# Reading a nanobody interface on a GlcNAc-PI de-N-acetylase

The target is GlcNAc-PI de-N-acetylase from Chloroflexota, possibly one domain of it, and the binder is a nanobody; each chain is numbered sequentially.

Target sequence: MNETYIPQCAVLIYAHPDDIEFSAGGTAAKWAQNGSQVFFVIITDGNVGSHEEGMTADRLIETRRNEQRAAAEIIGAKECIFLGYHDGLLQPTLELRKELVRLIRRYKPNVVVCGDPTNFFPSETRINHPDHRAAATAALDATFPAAEMPLLYPDMEAEGLTPHKVNYVYVSNPTDEANFYVDTSDSIDYKIQALRKHSSQLGDWDPEEPIKAWNRDTGKKVGFQYAERFLRITLKEPEIESEAGQANE

Starting nanobody: QVQLQESGGGLVQAGGSLRLSCAASGSNFVILKNGWYRQAPGKEREQVAGILNEGKTTYADSVKGRFTISRDNDTVYLQMNSLKPEDTAVYYCAAEVLFDIFSLELYDYWGQGTQVTVSS

The two are predicted to dock like this:
């Protein structure tokens, strides 16, 4: 029953190019195809591990930004916002938080999507990237309480960026058991096509079999052919039919 | 970590049937494919059947029509019918596993093996 919710506006906030497609590409594509205004926020420049001779940071950064824009076009996202923080060195600073609050107040999303900052050990074979944890921390802190606090950023008030209360936060790859499943059966092919645009990172690896297997196993738990799962946090129930249709109680 | 536990082996007369099971246990993993392999004394291990996550199956020519691989969640089965003495071997299940879609790395796991002996 939660799988039928389509937000008017969603902002997805992740550390590196391709993170969104891996974590929530099917969900983002489903929302966009059903009329949602979907925005991608990529916090870092994405220049991890590219130290090949002759490759410059600026060339790789621009390559990965172009790949992310191409992926976003496949998904149907309205815009990619790149914050330009250094890949590998991200900290959840007060400056980053303020930037994210600015974006949240500008776009006024019903939904923010991010990772779980508490998930240090997603498996026995991986430590979660520190940029993932930092991006998730900053996204959550920006969403609550900072985006809602009228007195915290008086300069934003002068810019017309008024406080905003998000309805839901969707947390991908949560440490605890996910409580919310999105049926991505009709959108998984968009997720796979979008992932393929990140060719500098995937090389010869093809995402189709692994992604379909992962999302198929997720979908079996709830009777979908394919699904993505989240921990969904409810901050405010959405208004019915219009902003005036339901009082915030 | 993933642990594979085989069961169902034993002694059977030629023409008989056995059903092998292989249960996978662990947390936060996806099996991309399962296989049943066998190794007779003095021979190399050979794959007898495989099944992909999507359900597509493959069989060695020597067992086609007699063996059926199937999967129910994290348990894979090998139904062996019309057994012959040449099917005598230790049977191993295997799984190719993904723990994290971000890492792109695949891991192979093997069961300990179960003996199948077909008497004439």
């Amino acid at each position: 029953m939660n799988e039928t919710y389509i937000p008017q506006c969603a902002v997805l906030i992740y550390a590196h190019p391709d993170d969104i497609e891996f974590s929530a590409g099917g969900t983002a594509a489903k929302w966009a195809q059903n009329g949602s205004q979907v925005f991608f926020v990529i916090i870092t420049d994405g220049n991890v591990g590219s130290h090949e001779e002759g490759m410059t940071a600026d060339r790789l950064i621009e390559t990965r930004r172009n790949e992310q824009r191409a992926a976003a076009e496949i998904i149907g996202a309205k815009e990619c916002i790149f914050l330009g923080y250094h890949d590998g060195l991200l900290q959840p600073t007060l400056e980053l938080r303020k930037e994210l609050v600015r974006l949240i107040r500008r776009y006024k999303p019903n939904v923010v999507v991010c990772g779980d900052p508490t998930n240090f050990f997603p498996s026995e074979t991986r430590i979660n990237h520190p940029d993932h944890r930092a991006a998730a921390t900053a996204a959550l802190d920006a969403t609550f309480p900072a985006a809602e606090m009228p007195l915290l950023y008086p300069d934003m008030e002068a810019e017309g960026l008024t406080p905003h209360k998000v309805n839901y936060v969707y947390v991908s790859n949560p440490t605890d058991e996910a409580n919310f499943y999105v049926d991505t059966s009709d959108s998984i092919d968009y997720k796979i096509q979008a992932l393929r645009k990140h060719s500098s990172q995937l090389g010869d690896w093809d995402p189709e079999e692994p992604i379909k297997a992962w999302n198929r196993d997720t979908g079996k738990k709830v009777g979908f052919q394919y699904a993505e799962r989240f921990l969904r946090i409810t901050l405010k129930e959405p208004e019915i039919e219009s902003e005036a249709g339901q009082a915030n109680e | 970590q993933v642990q594979l536990q085989e069961s169902g082996g034993g002694l059977v007369q030629a023409g008989g049937s056995l059903r092998l099971s292989c249960a996978a246990s662990g947390s936060n993993f996806v099996i991309l494919k399962n296989g049943w392999y066998r190794q007779a004394p003095g021979k190399e291990r050979e794959q007898v059947a495989g099944i992909l996550n999507e359900g597509k199956t493959t069989y060695a020519d020597s067992v086609k029509g007699r063996f059926t691989i199937s999967r129910d969640n994290d348990t894979v089965y090998l139904q062996m019918n019309s057994l012959k003495p040449e099917d005598t071997a230790v049977y191993y299940c295997a799984a190719e596993v993904l723990f994290d879609i971000f890492s792109l790395e695949l891991y192979d796991y093997w069961g300990q093996g179960t003996q199948v002996t077909v008497s004439s």

Every structure and every binding outcome described here was computed, not measured at the bench.

## The third loop beside Phe22 and Trp214

Round one made two changes in the binder's third loop (CDR3): valine in place of Ile101 and aspartate in place of Leu104. Ile101 had packed against the target's Phe22, Ile211 and Trp214, and Leu104 against its Phe22 and Trp205. The modelled interaction got much weaker, and the starting design stayed as the reference. The variant had no reliable predicted placement, so no new contacts can be read. A likely reason is that aspartate put a charge where an apolar side chain had sat between two aromatic residues.

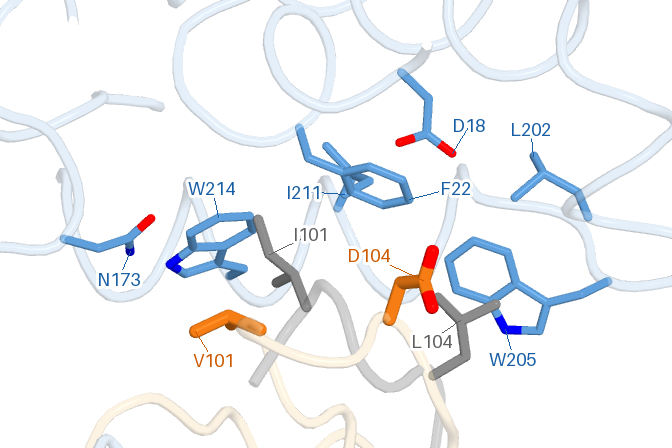
Close-up of aspartate in place of Leu104 and valine in place of Ile101, with the old side chains gray, the new ones orange and the target's residues, including Phe22, Trp205, Ile211 and Trp214, blue. Only one of the repeated predictions is pictured each time, with dashes for its possible hydrogen bonds; the text goes by what most predictions agree on, which may be fewer bonds.

## The first and second loops on the helix

Round two moved to the first two loops, with asparagine in place of Val30, leucine in place of Ile31, aspartate in place of Leu32 and glycine in place of Asn53. Val30 had packed on the target's Ala213, Trp214 and Asp217, and Leu32 on its Pro210. Ile31 had only grazed Asp217, while Asn53 had packed on Ala213 and hydrogen-bonded to Arg216 and Asp217. Again the modelled interaction became much weaker, with no dependable pose to examine, and the reference was unchanged. Polar groups at 30 and 32 probably suited the apolar parts of this surface poorly, though four changes came together.

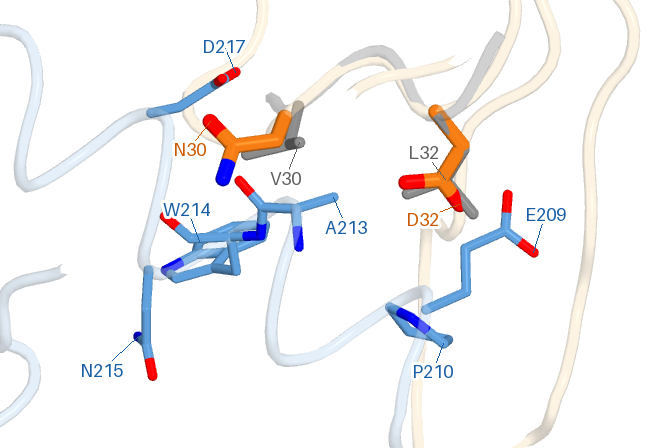
Close-up of asparagine in place of Val30 and aspartate in place of Leu32, the variant laid onto the earlier design's pose, near the target's Pro210, Ala213, Trp214 and Asp217.

## The third loop from Pro210 to His132

In round three, phenylalanine took the place of Leu32, arginine of Leu98 and tyrosine of Leu104. Leu32 had rested on the target's Pro210, Leu98 on Pro210 and Trp214, and Leu104 on Phe22 and Trp205. The outcome was a much weaker modelled interaction, without a trustworthy pose, so the reference held. Arginine's charge may have been costly beside Pro210 and Trp214, but the larger rings at 32 and 104 could have contributed too.

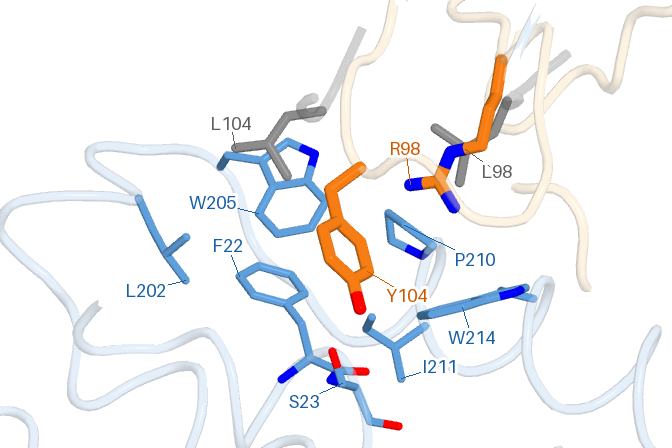
Close-up of tyrosine in place of Leu104 and arginine in place of Leu98, near the target's Phe22, Trp205, Pro210 and Trp214.

Round four placed asparagine at Asp100, isoleucine at Phe102, isoleucine at Leu104 and serine at Tyr107. Asp100 had formed a salt bridge with the target's Arg126, Phe102 had packed on Phe22 and His132, Leu104 on Phe22 and Trp205, and Tyr107 had touched Thr125 lightly. The modelled interaction weakened, and none of the changes was kept. Ile104 held both old contacts, but Ile102 now met Asn173 instead, Asn100 made only light touches and Ser107 had no steady contact. The binder's Glu105 gained hydrogen bonds to Ser123 and Thr125, while Asn53 lost its bond to Asp217. The lost packing on Phe22 at position 102 may have mattered most.

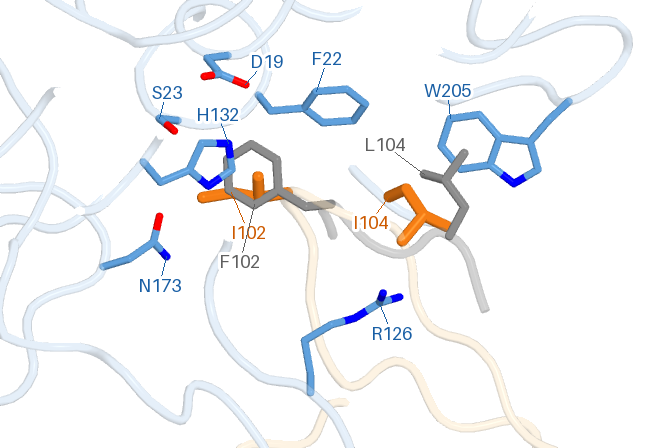
Close-up of isoleucine in place of Phe102 and of Leu104, near the target's Phe22, His132, Asn173 and Trp205.

Round five combined tyrosine in place of Asn28, serine in place of Phe102 and methionine in place of Leu104. Asn28, in the first loop, had only brushed the target's Pro122, Trp214 and Arg229; Phe102 and Leu104 had the contacts already described. This too gave a weaker modelled interaction, and the reference stood. Tyr28 and Ser102 found no steady partner, and Met104 packed on Leu202 and Trp205 but no longer on Phe22. Val30 also lost Asp217, and Leu98 lost Trp214. Small, polar serine probably could not replace the apolar cover that Phe102 gave Phe22.

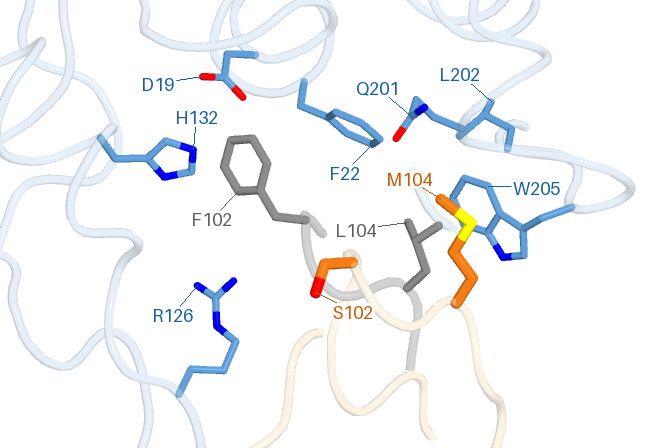
Close-up of methionine in place of Leu104 and serine in place of Phe102, near the target's Phe22, His132, Leu202 and Trp205.

Round six tried valine in place of Leu32, arginine in place of Asp100 and methionine in place of Phe102. The old residues had met Pro210, Arg126, and the pair Phe22 and His132, respectively. The modelled interaction fell sharply, leaving the reference as it was. Val32 kept Pro210 and added Glu209, and Met102 packed on Tyr14, Asp19, His132 and Asn173, but not Phe22. Arg100 lay on Trp214, close to the target's Arg229. Elsewhere some packing was gained, but both Val30 and Ile101 lost Trp214. Repulsion between the two arginines is a plausible part of the cost.

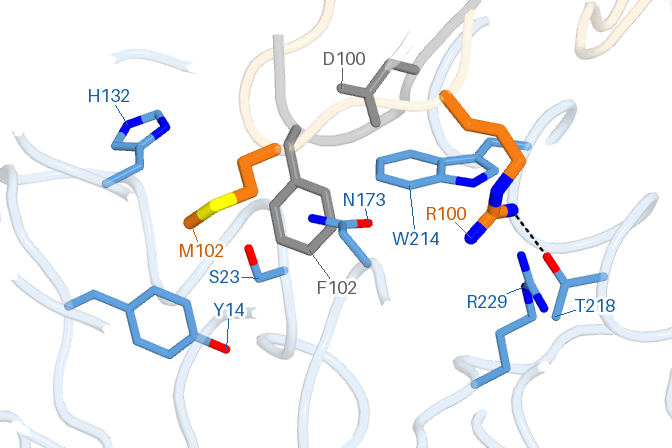
Close-up of methionine in place of Phe102 and arginine in place of Asp100, the old binder laid onto the new pose, near the target's Tyr14, His132, Trp214 and Arg229.

Round seven brought isoleucine in place of Leu98, leucine in place of Phe99, methionine in place of Phe102 and arginine in place of Tyr107. Leu98 had packed on Pro210 and Trp214, Phe99 on Thr125, and Phe102 on Phe22 and His132; Tyr107 had grazed Thr125. Here the modelled interaction got stronger, and all four changes passed into the new reference. Ile98 kept its predecessor's contacts, Leu99 made only light ones, and Arg107 still grazed Thr125. Met102 packed on Asp19, Phe22 and Ser23. Nearby, Leu32 gained Glu209, Ile101 gained Pro210 and Ser103 a hydrogen bond to Arg126, although Asn53 lost its bond to Asp217 and Asp100 its packing on Arg126. The added packing may have helped, but the contacts do not show which change was responsible.

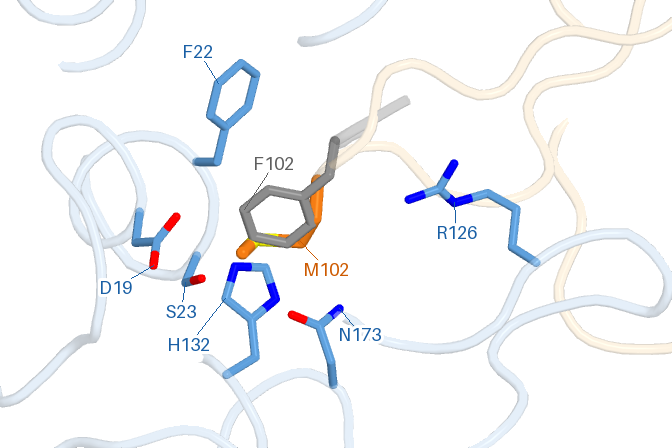
Close-up of methionine in place of Phe102, near the target's Asp19, Phe22, Ser23 and His132.

## The helix from Glu209 to Asp217

Round eight put tryptophan in place of Ile98 and isoleucine in place of Leu99. Ile98 had packed on the target's Pro210 and Trp214, while Leu99 had made light contacts around Ser123 and Thr125. The modelled interaction became much weaker, so both changes were dropped. Trp98 actually added Trp205 to the old contacts, and Ile99 packed on Ser123. Asn53 and Arg71 also engaged Asp217, but Leu32 lost Glu209, Ile101 lost Pro210 and Met102 lost Ser23. Tryptophan's bulk may have disturbed its neighbors' packing.

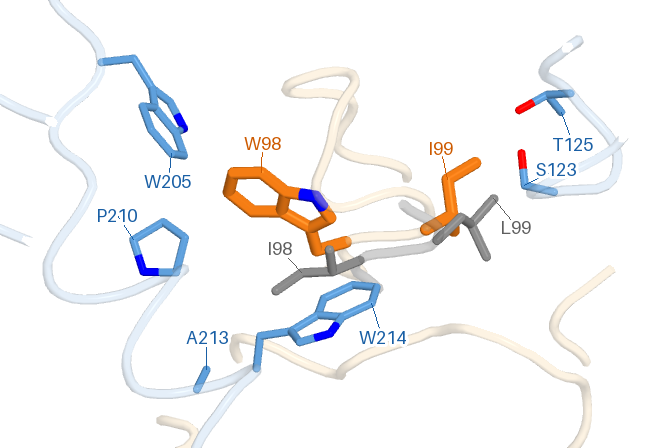
Close-up of tryptophan in place of Ile98 and isoleucine in place of Leu99, near the target's Ser123, Thr125, Pro210 and Trp214.

In round nine, four aromatic residues went in together: tyrosine for Leu32, phenylalanine for Leu52, tryptophan for Glu54 and tryptophan for Ile101. Leu32 had packed on Glu209 and Pro210, and Ile101 on Pro210, Ile211 and Trp214; Leu52 and Glu54, in the second loop, had barely met Glu209 and Arg216. The result was a far weaker modelled interaction and no reliable pose, with the reference retained. So much added bulk was probably hard to accommodate, though no single ring can be blamed.

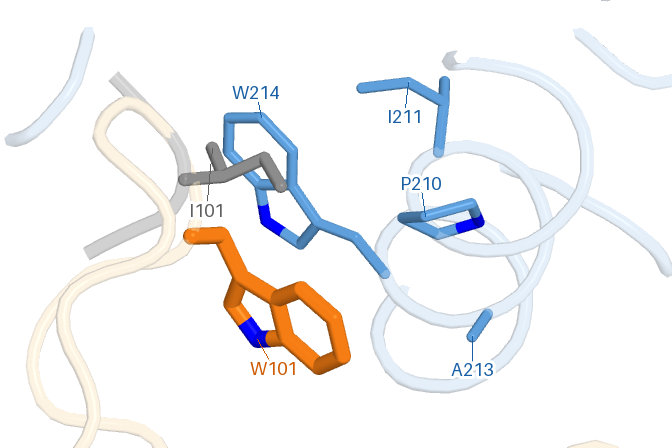
Close-up of tryptophan in place of Ile101, near the target's Pro210, Ile211, Ala213 and Trp214.

Round ten paired tryptophan in place of Asn53 with aspartate in place of Glu105. Asn53 had packed on Ala213 and hydrogen-bonded to Arg216; Glu105 had hydrogen bonds to Ser123 and Thr125 and a salt bridge with Arg126. The modelled interaction strengthened, and the pair joined the reference. Trp53 packed on Lys212, Ala213 and Arg216 and hydrogen-bonded to Glu209. Asp105 reproduced every contact of the longer acid. Asp100 and Arg107 gained packing on Pro122 and Thr125, while Ser103 lost its bond to Arg126. Tryptophan's larger surface is a likely source of the gain, but the two changes were not separated.

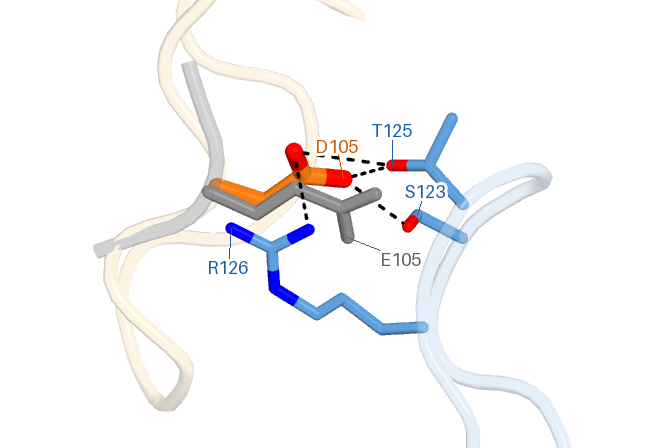
Close-up of aspartate in place of Glu105, near the target's Ser123, Thr125 and Arg126.

## The third loop between Asp19 and Thr125

Round eleven introduced serine in place of Asp100, lysine in place of Met102 and serine in place of Arg107. These had packed on Pro122, on Asp19 and Phe22, and on Thr125, in that order. The modelled interaction was much weaker, and the reference did not move. Lys102 formed salt bridges with the target's Asp18 and Asp19 and still packed on Phe22, but Ser107 lost contact and Ser100 shifted to Arg126. Leu32 lost Pro210, and Trp53 and Asp105 each lost a hydrogen bond. The new salt bridges apparently did not make up for those losses.

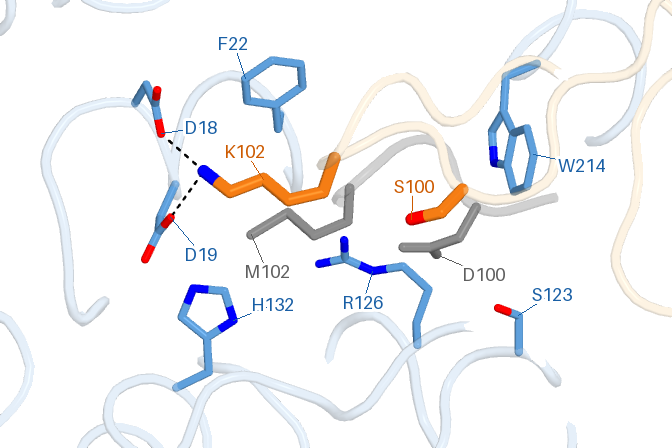
Close-up of lysine in place of Met102 and serine in place of Asp100, near the target's Asp18, Asp19, Phe22 and Arg126.

Round twelve substituted glycine for Leu32, isoleucine for Glu54, leucine for Asp100 and leucine for Ile101. Leu32 had covered Glu209 and Pro210, Asp100 Pro122, and Ile101 Pro210, Ile211 and Trp214; Glu54 had sat near the like-charged Glu209. The modelled interaction dropped steeply, with no pose to trust, and the reference stayed. Glycine has no side chain with which to cover Pro210, one likely contributor among four changes.

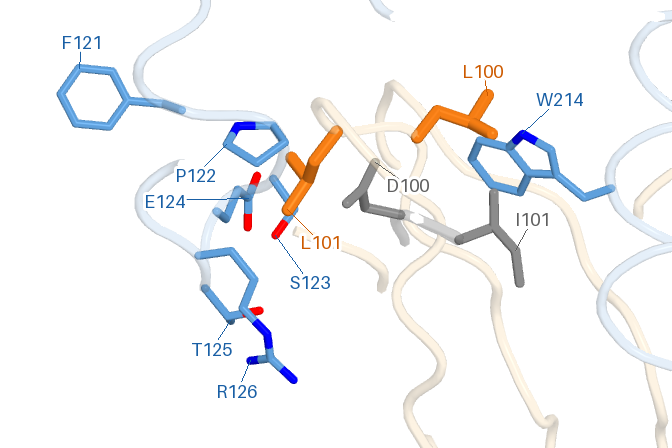
Close-up of leucine in place of Ile101 and of Asp100, the variant laid onto the earlier design's pose, near the target's Pro122, Thr125, Arg126 and Trp214.

Round thirteen set histidine in place of Trp53, leucine in place of Ile98 and glutamate in place of Arg107. Trp53 had reached Glu209, Lys212, Ala213 and Arg216, Ile98 had packed on Pro210 and Trp214, and Arg107 on Thr125. A much weaker modelled interaction followed, and the reference was kept. Leu98 and Glu107 preserved the old contacts, but His53 touched only Ala213 and Arg216. Leu32 lost Glu209 and Ile101 lost Pro210. Histidine's smaller surface offers a plausible explanation.

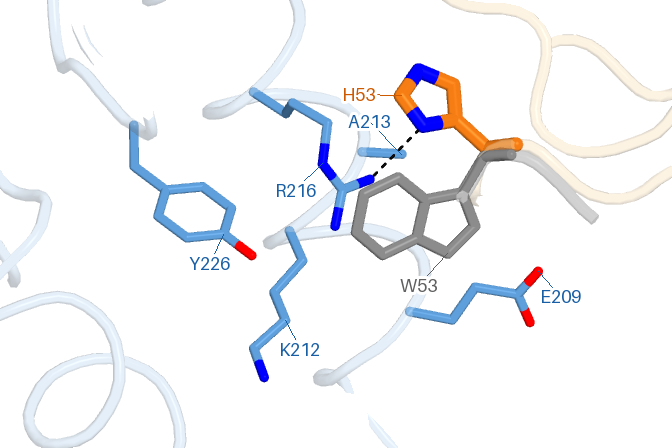
Close-up of histidine in place of Trp53, near the target's Glu209, Lys212, Ala213 and Arg216.

Round fourteen changed two neighbors, with phenylalanine in place of both Asp100 and Ile101. Asp100 had packed on Pro122, and Ile101 on Pro210, Ile211 and Trp214. The modelled interaction again weakened greatly, and neither change was adopted. Phe100 covered Pro122 and Arg126, while Phe101 kept Trp214 but exchanged Pro210 and Ile211 for Phe22, Ser23 and Asn173. Asp105 lost its salt bridge with Arg126. The larger ring at 101 probably did not fit where isoleucine had.

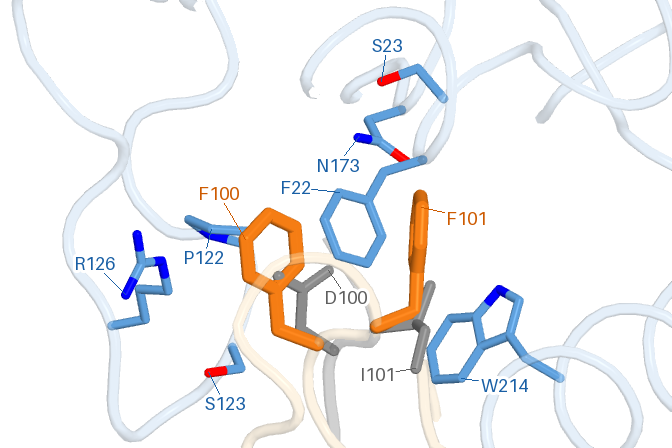
Close-up of phenylalanine in place of Ile101 and of Asp100, near the target's Phe22, Pro122, Arg126 and Trp214.

## Glu209, Trp205 and Arg126

Round fifteen tested lysine in place of Leu52, proline in place of Leu104 and isoleucine in place of Leu106. Leu52 had no steady contact, Leu104 packed on Phe22 and Trp205, and Leu106 barely met Pro210. The modelled interaction got stronger, and all three changes entered the reference. Lys52 formed a salt bridge with the target's Glu209, and Ile106 packed on Pro210. Pro104 kept both aromatic contacts, and its backbone, like that of Ser103, hydrogen-bonded to Arg126. Asp100 lost its packing on Pro122. Lysine's positive charge suits Glu209, though the gain belongs to the three changes together.

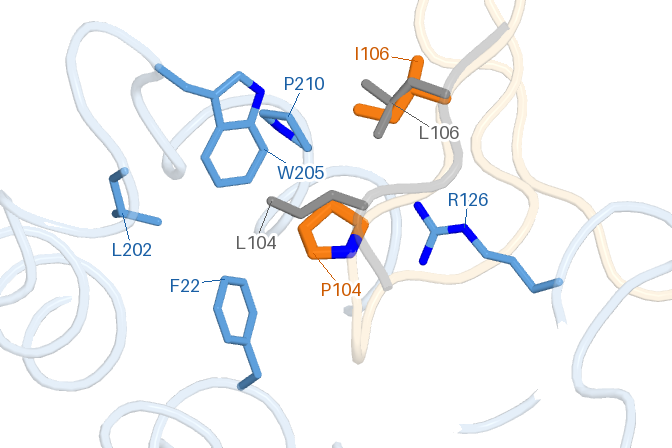
Close-up of proline in place of Leu104 and isoleucine in place of Leu106, near the target's Phe22, Arg126, Trp205 and Pro210.

Round sixteen offered tryptophan in place of Asn28, glutamate in place of Trp53, serine in place of Met102 and glutamate in place of Ser103. Asn28 had made light contacts, Trp53 had packed on Lys212, Ala213 and Arg216, Met102 on Phe22, Ser23 and Asn173, and Ser103 had a backbone hydrogen bond to Arg126. The modelled interaction came out weaker, so the reference remained. Trp28 packed on Lys221, Glu53 and Glu103 formed salt bridges with Arg216 and Arg126, and Ser102 hydrogen-bonded to Asn173. Lost packing on Lys212 and Phe22 may have outweighed these polar gains.

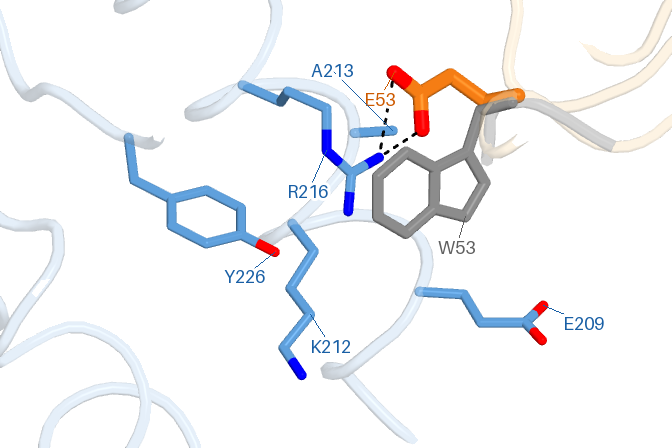
Close-up of glutamate in place of Trp53, near the target's Glu209, Lys212, Ala213 and Arg216.

Round seventeen carried glutamine in place of Phe29, serine in place of Asp100, aspartate in place of Ser103 and tryptophan in place of Asp105. Phe29 had no steady contact and Asp100 only light ones. Ser103 had its backbone bond to Arg126, and Asp105 its salt bridge there plus hydrogen bonds to Ser123 and Thr125. The modelled interaction became far weaker, and the reference was untouched. Trp105 met nothing steadily, Asp103 packed on Arg126, and Gln29 and Ser100 made light touches. Ile101 and Ile106 both lost Pro210, and Pro104 its bond to Arg126. Uncharged tryptophan could not supply the acid's salt bridge, a probable reason for much of the loss.

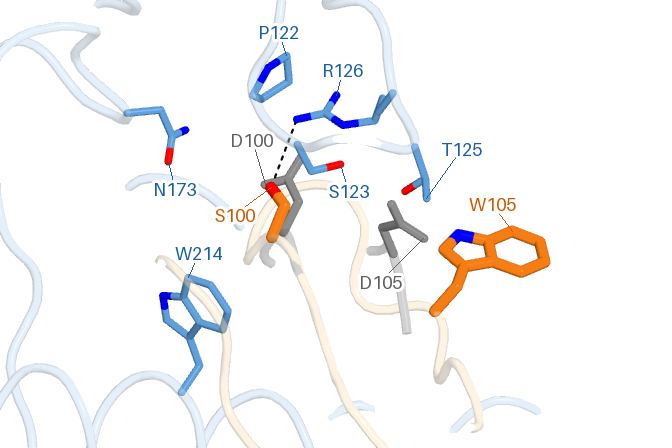
Close-up of tryptophan in place of Asp105 and serine in place of Asp100, near the target's Ser123, Thr125, Arg126 and Trp214.

## The complete interface

The best design overall was the one from round fifteen, with a modelled interaction much stronger than the starting nanobody's.

Final nanobody: QVQLQESGGGLVQAGGSLRLSCAASGSNFVILKNGWYRQAPGKEREQVAGIKWEGKTTYADSVKGRFTISRDNDTVYLQMNSLKPEDTAVYYCAAEVILDIMSPDIRDYWGQGTQVTVSS

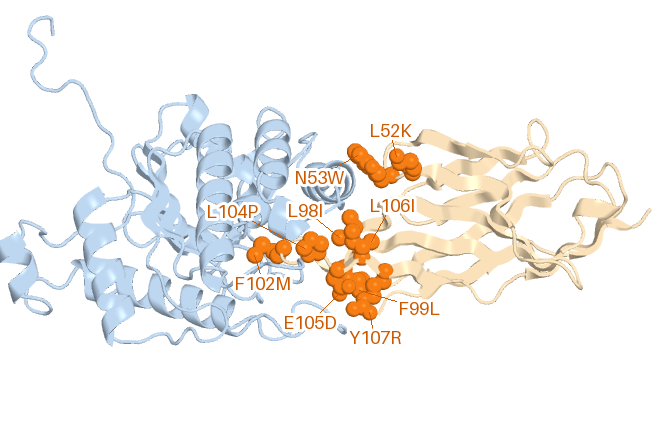
The whole final complex, with the target pale blue, the binder pale orange and the side chains that differ from the start shown as orange spheres.

## What this target wants from a binder

The predictions favor an apolar core with charges matched around it. Against the target's Pro210, Ile211 and Trp214, they favor medium-sized aliphatic side chains: leucine at 32 and isoleucine at 98 and 101. Every replacement tried at 32 and 101, smaller or larger, belonged to a weaker variant, though always alongside other changes. At 98, leucine and isoleucine made the same contacts, so the choice between them is unsettled.

Near Phe22, methionine at 102 and proline at 104 are favored. Methionine also appeared in a failed combination, where it missed Phe22, so that contact seems worth checking. Serine and lysine at 102 fared poorly even when they formed polar contacts.

Position 53 favors tryptophan's broad surface over Lys212, Ala213 and Arg216; glycine, histidine and glutamate all came in weaker combinations. Lysine at 52 answers Glu209. An acid at 105 answers Arg126, and aspartate served there as well as glutamate in the modelled contacts. Aspartate at 100 was never successfully replaced, yet its early salt bridge is absent from the final interface, so the contacts do not explain its value.

The predictions advise against charge in the apolar core, extra aromatic bulk at 32, 98 or 101, and trading packing for a new salt bridge. Two like-charge pairs remain, the binder's Glu54 near Glu209 and its Arg107 near Arg126. Because most changes were tested in groups, these preferences are best treated as hypotheses to test one at a time.